Student: The target is the divalent-cation tolerance protein CutA, from Bacteria candidate phyla.

Target sequence: MTDKIVVLVTVPDQKTAETIANKLLKARLIACAQILPGLQSIYEWEGKVERSQEWLVILKSRSDAFETLSAKIQALHPYKVPQIVALPIERGHLPYLQWMDEVMGIPANRAE

Starting binder: QNYSYLTEALLRAMPVIVRYIKRQLRAAGLPETDETVGEQLRNFFDEDELRVAAERTRDPEILRLVRAALR

Tutor: Every structure and outcome here is a computed prediction, with no experimental measurement behind it.

Student: What is the verdict on the binder replacements L to K at position 6, R to Y at 42 and F to A at 44?

Tutor: Very detrimental, by prediction. Binder F44, on helix 2, rests against target A27 and L29, whereas A44 no longer reaches L29. Losing that hydrophobic contact may outweigh K6's new hydrogen bond to the target's H77 backbone. Y42, like R42, only grazes the target.

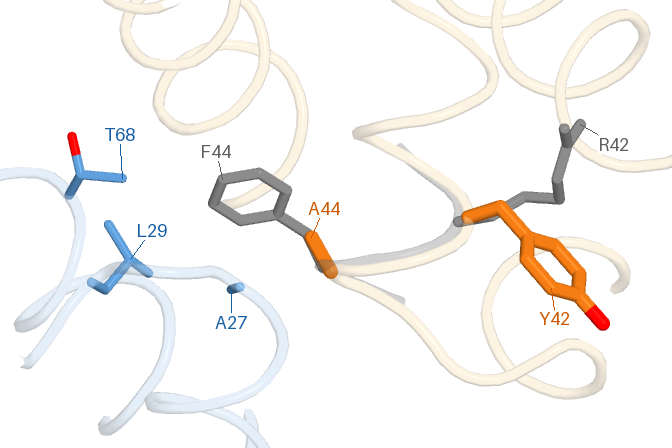
F to A at 44 and R to Y at 42 with target A27, L29 and T68; old side chains are gray, new ones orange and target residues blue. Dashes in these pictures mark polar contacts in a single prediction; the description keeps to bonds found in a majority of the models.

Student: Do A to V at 13, Q to Y at 40 and D to P at 46 cost us any binding?

Tutor: Yes, a great deal of predicted binding, and no reliable complex emerges. Binder A13 sat against target A71, Q40 against I106, and D46 paired with K23. Crowding or the lost charge could be responsible.

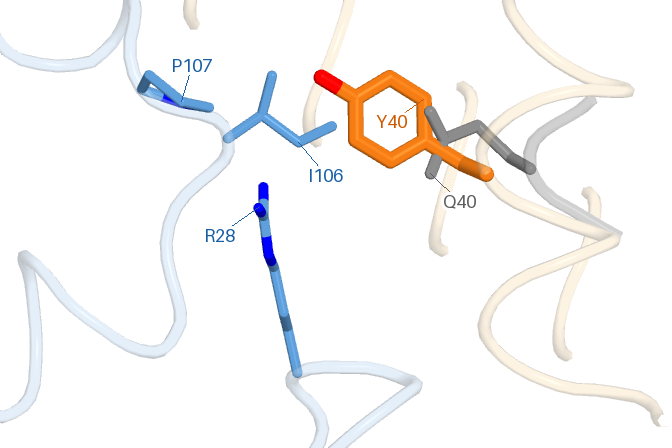
Q to Y at 40, with target R28, I106 and P107.

Student: Where does a candidate with A to Y at 13, Y to E at 20 and L to A at 30 land?

Tutor: Far below the best design so far, with no dependable predicted pose. Binder Y20, on helix 1, covered target L29, A65 and T68, a largely nonpolar patch that probably suits glutamate poorly. Y13 may also crowd target A71.

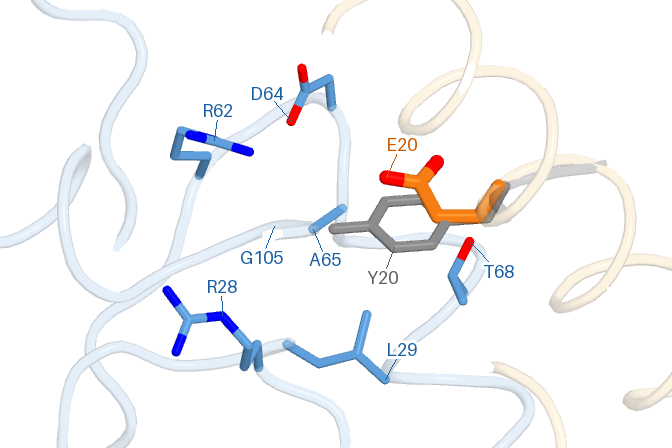
Y to E at 20, overlaid on the earlier pose, with target L29, A65 and T68.

Student: I'm curious whether Y to R at 20, Q to E at 24 and P to A at 31 hold the target more firmly.

Tutor: No, less firmly in the prediction. Binder R20 covers the same patch and hydrogen-bonds to the target's D64 backbone, but may fit less well than a ring. E24 gives up Q24's contact with target I106, and position 31 has no lasting contact either way.

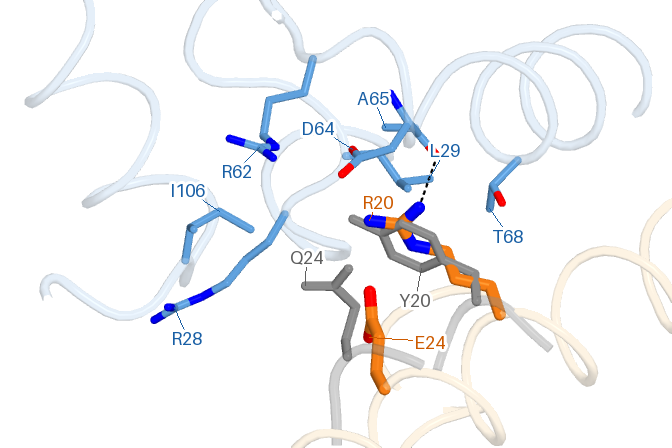
Y to R at 20 and Q to E at 24, with target L29, D64, T68 and I106.

Student: Your verdict on A to Y at 28 and F to M at 44?

Tutor: Strongly detrimental, with no trustworthy predicted pose. Flexible methionine may be a poor substitute for the binder's ring at 44, or tyrosine may be too large where binder A28 met target A108.

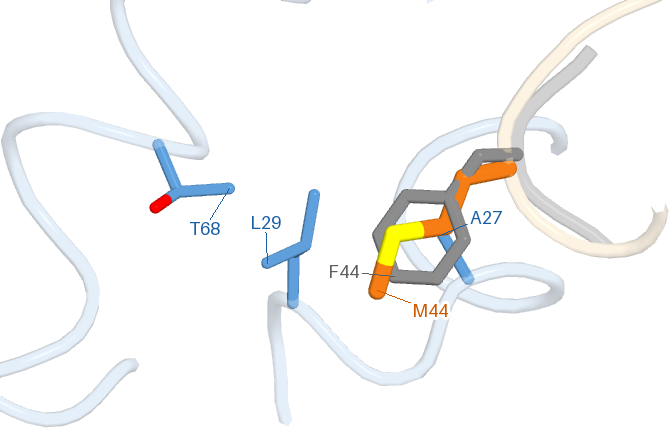
F to M at 44, with target A27, L29 and T68.

Student: Is there a binding cost to I to T at 21 and E to Y at 49?

Tutor: Yes, a large predicted one, and the placement becomes uncertain. Binder E49, on helix 3, formed salt bridges with target K23 and K72, which tyrosine cannot do. I21 hardly met the target, though it might support the binder's fold.

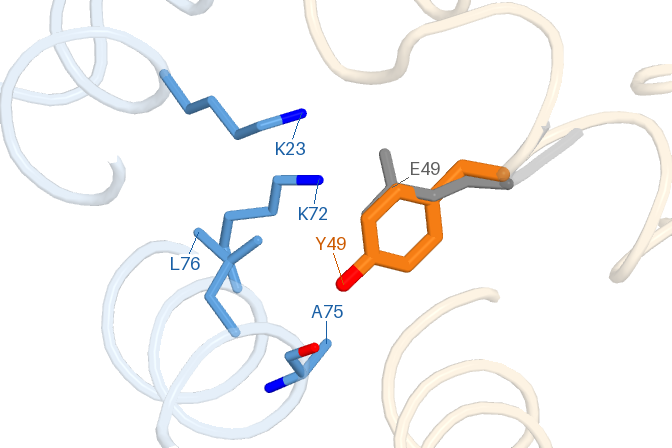
E to Y at 49, overlaid on the earlier pose, with target K23 and K72.

Student: Where do S to H at 4, Y to H at 20 and N to D at 43 leave us?

Tutor: Below the best design so far, as modelled. The binder's smaller H20 keeps target L29 and T68 but misses A65. D43 lacks N43's backbone hydrogen bond with target A27, and position 4 stays out of steady contact.

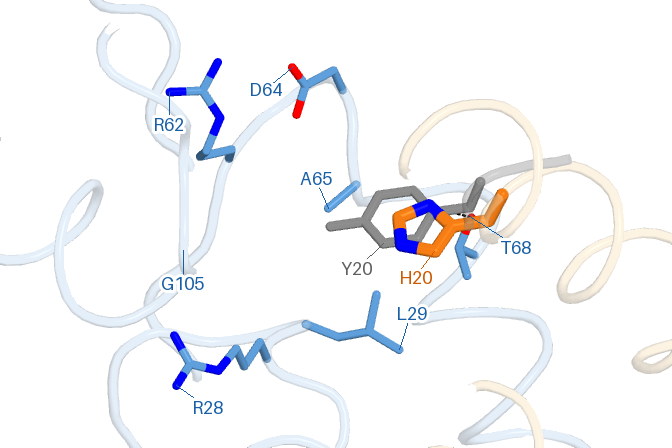
Y to H at 20, with target L29, A65 and T68.

Student: Would V to Q at 16 and E to N at 49 give a firmer hold?

Tutor: No, a much weaker predicted hold, without a credible pose. Binder V16 lay against target E67, T68 and A71. Glutamine makes that contact polar, while N49 removes the charge facing the target's lysines; either could hurt.

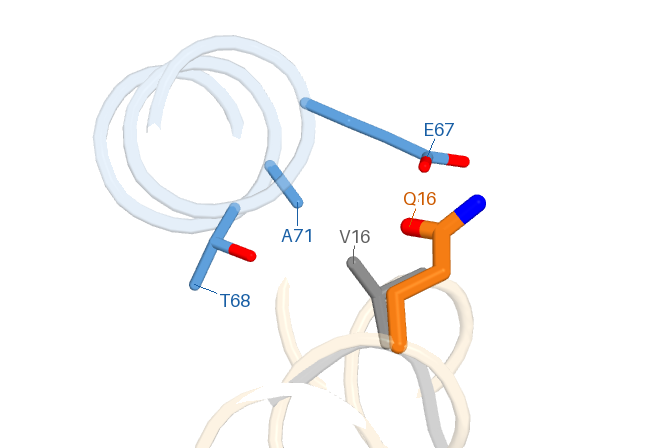
V to Q at 16, overlaid on the earlier pose, with target E67, T68 and A71.

Student: How do you judge Q to R at 40, F to H at 44 and E to D at 49?

Tutor: Highly detrimental by prediction, with no settled pose. Binder H44 is more polar than the ring that met target L29, and D49 keeps its charge but may fall short of the lysines. R40's share is unclear.

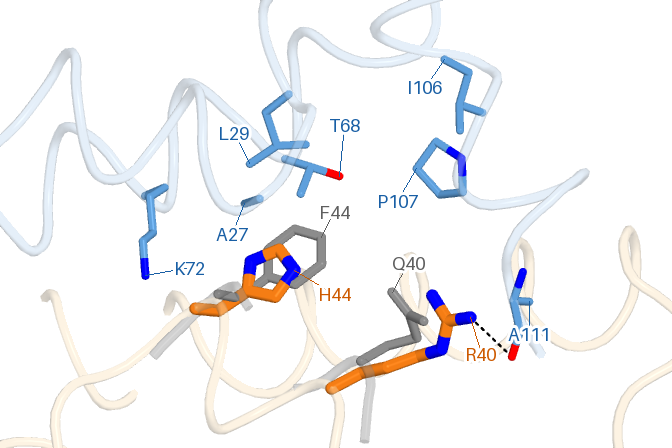
F to H at 44 and Q to R at 40, with target A27, L29 and I106.

Student: Do we lose binding with Y to H at 5 and V to I at 16?

Tutor: No, predicted binding improves, and both are carried forward. On helix 1, binder Y5 hydrogen-bonded to the backbone of target Y79 and K80; H5 bonds to that of H77 and lies against P78 and K80. I16 keeps valine's partners, perhaps filling the space better, and binder A9 now meets target Q74. Neither replacement can take sole credit.

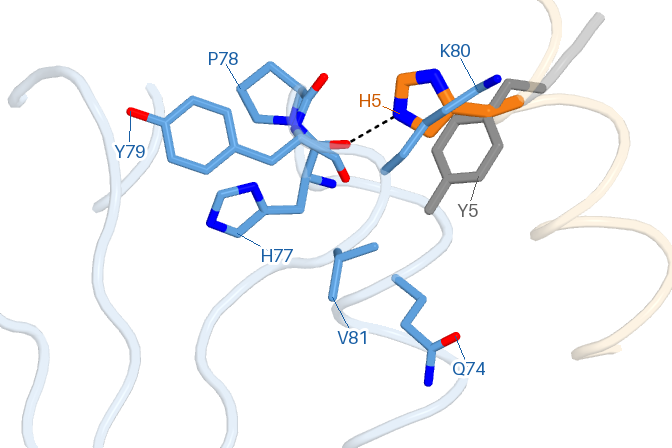
Y to H at 5, with target H77, P78, Y79 and K80.

Student: Where does the candidate with Q to R at 24, Q to E at 40 and N to L at 43 fall?

Tutor: Above the best design so far in the prediction, so we keep all three. Both binder glutamines leaned on target I106. Now R24 hydrogen-bonds to the target's A27 backbone, and E40 forms a salt bridge with target R28, possibly offsetting R24's like charge nearby. L43 only brushes the surface.

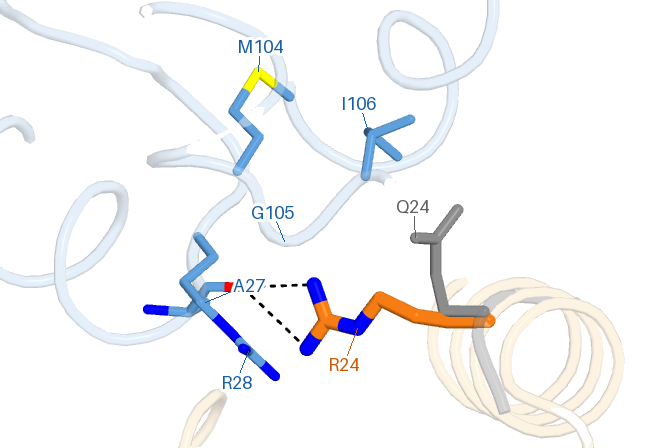
Q to R at 24, with target A27, R28 and I106.

Student: I wonder whether L to A at 43, F to D at 45 and D to E at 46 tighten the grip.

Tutor: No, it is predicted to be about as firm, so they are not kept. In the binder's loop, D45 gains a salt bridge with target K72, and E46 reaches K26 as well as K23. But binder H5 and I17 lose contact with target P78 and K72 respectively, perhaps cancelling the gain.

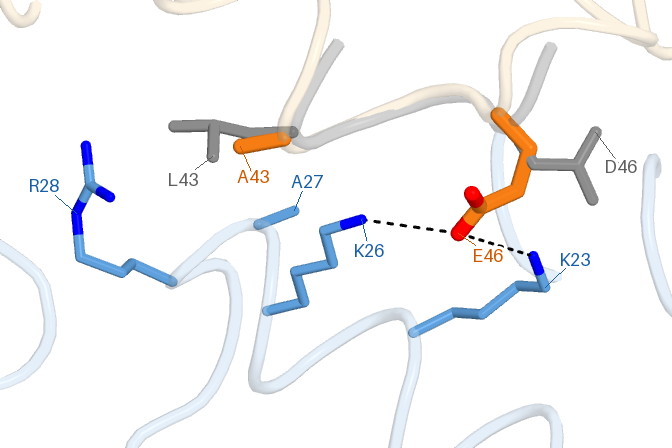
L to A at 43 and D to E at 46, with target K23, K26 and A27.

Student: And the verdict on Y to P at 3, M to S at 14 and A to R at 54?

Tutor: Beneficial, as computed, and all three stay. None of these binder positions touches the target steadily, before or after, so contacts don't explain the gain.

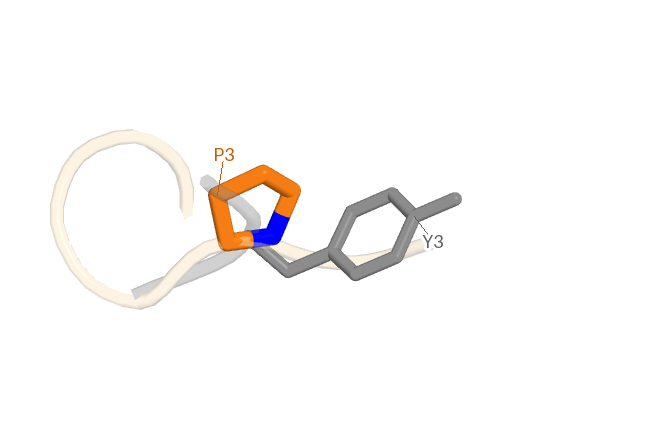
Y to P at 3, with no target residue close enough to draw.

Student: Do Y to Q at 20, E to W at 40 and R to E at 42 cost any binding?

Tutor: Yes, the predicted loss is large. Binder Q20 keeps only target T68, abandoning L29 and A65, and W40 trades the R28 salt bridge for contact with I106. A hydrogen bond from the binder's E42 backbone to target K26 apparently cannot compensate.

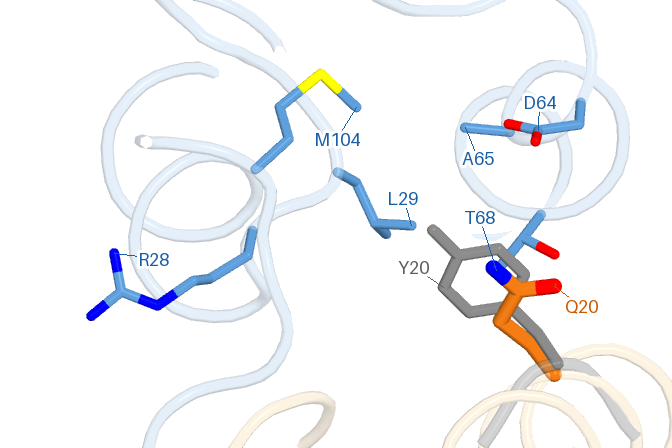
Y to Q at 20, with target L29, A65 and T68.

Student: Where do H to K at 5, A to V at 9 and E to L at 49 put us?

Tutor: Far below the best design so far, by prediction. Binder K5 still bonds to the target's backbone but no longer rests on P78 and K80, and V9 loses Q74. Binder A13 and I16 leave target A71, suggesting that helix 1 shifts. L49 forfeits the lysine salt bridges, and binder D46 loses its own.

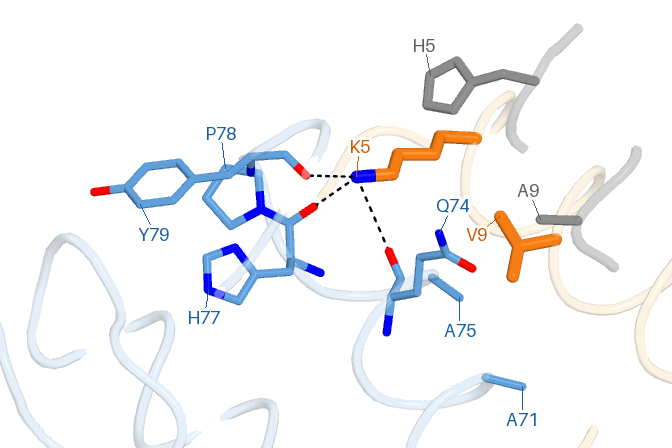
H to K at 5 and A to V at 9, with the old binder overlaid on the new pose, near target Q74, A75 and P78.

Student: Is the target held more firmly with A to Y at 9, I to W at 16 and L to E at 43?

Tutor: No, far less firmly as modelled, and no convincing pose remains. Binder A9 and I16 sat against the target helix bearing A71 and A75, where large rings probably lack room. E43 also replaces a leucine that by now rests on target K26.

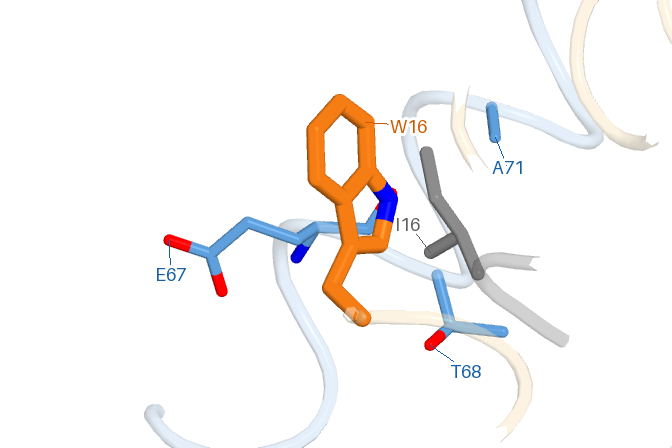
I to W at 16, with target E67, T68 and A71.

Student: What is your verdict on R to Q at 12, F to W at 44 and F to L at 45?

Tutor: Severely detrimental, the prediction says. Binder Q12 loses R12's hydrogen bond to target Q74. W44 keeps phenylalanine's contacts and adds target T68, while position 45 still only skims K72. The lost bond or tryptophan's bulk may be to blame.

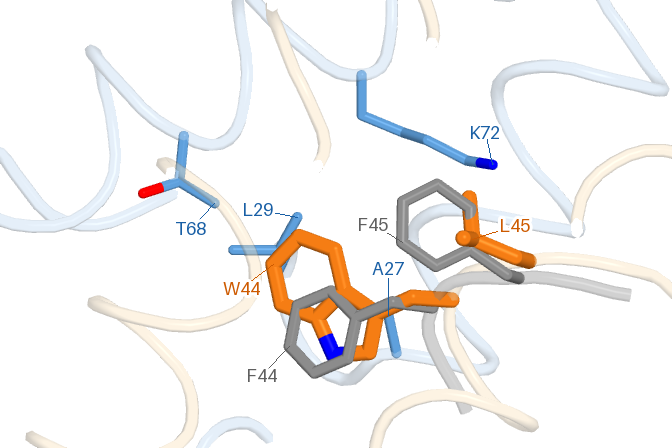
F to W at 44 and F to L at 45, with target A27, L29, T68 and K72.

Student: Does binding suffer with R to H at 12, I to V at 17 and L to K at 43?

Tutor: Yes, predicted binding drops sharply. Binder H12 also misses target Q74, hinting that arginine's reach matters. K43 loses leucine's close contact with target K26 and brings positive charge near the target's lysines. Binder position 17 touches only lightly either way.

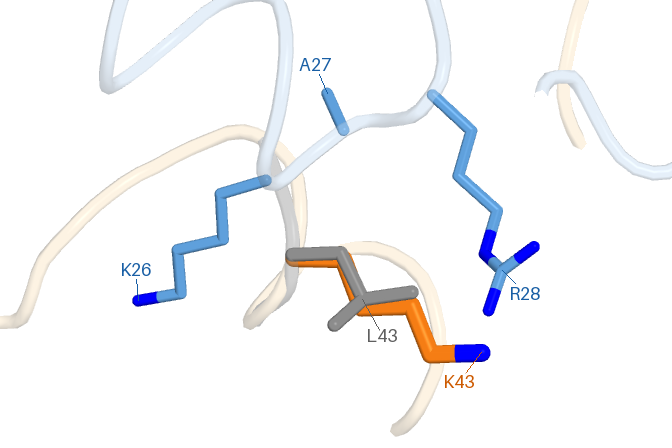
L to K at 43, with target K26, A27 and R28.

Student: Where does a candidate with L to Q at 6 and L to I at 10 stand?

Tutor: Below the best design so far, as computed. Binder L6 nestled against target L76, which polar Q6 hardly reaches; position 10 just grazes A75 in both. Binder H5's bond to the P78 backbone and E49's bridge to K23 also disappear.

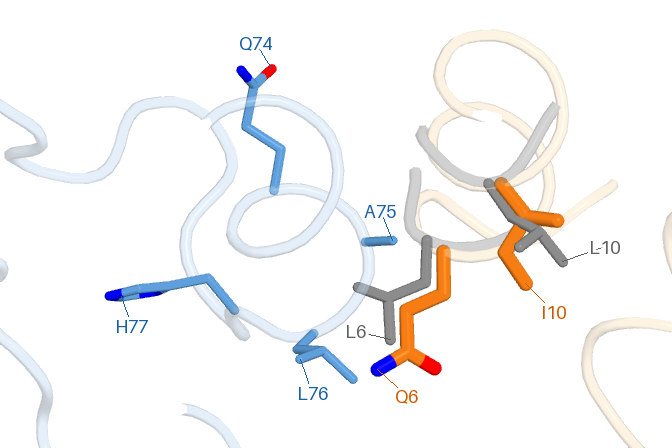
L to Q at 6 and L to I at 10, with target A75 and L76.

Student: Which design is best overall?

Tutor: The one carrying P3, H5, S14, I16, R24, E40, L43 and R54. It is predicted to bind far better than the start, with a confidently modelled interface.

Final binder: QNPSHLTEALLRASPIIVRYIKRRLRAAGLPETDETVGEELRLFFDEDELRVARERTRDPEILRLVRAALR

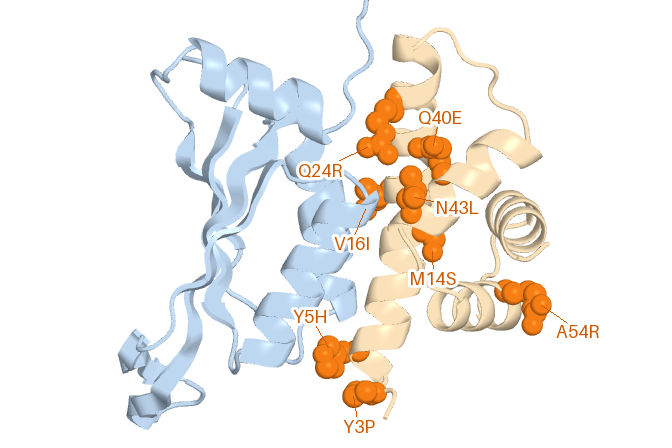
The final complex, with the target pale blue, the binder pale orange and side chains that differ from the start as orange spheres.

Student: So what does this target want from a binder?

Tutor: Replacements always came in groups, so individual preferences are inferences. The predictions favor aromatic cover for target L29, from binder Y20 and F44. Along helix 1 they favor histidine at 5 against the target's H77 to K80 loop, leucine at 6 against L76, small alanines at 9 and 13, arginine at 12 reaching Q74, and isoleucine at 16.

They also favor acidic side chains facing the target's positive charges: binder E40 for R28, D or E at 46 for K23, and E49 for K23 and K72. Binder R24 supplies a bond to the target's A27 backbone. The things to avoid are larger side chains at 9 and 13, polar or very bulky ones at 16, charge at 43, and giving up Y20, F44 or E49.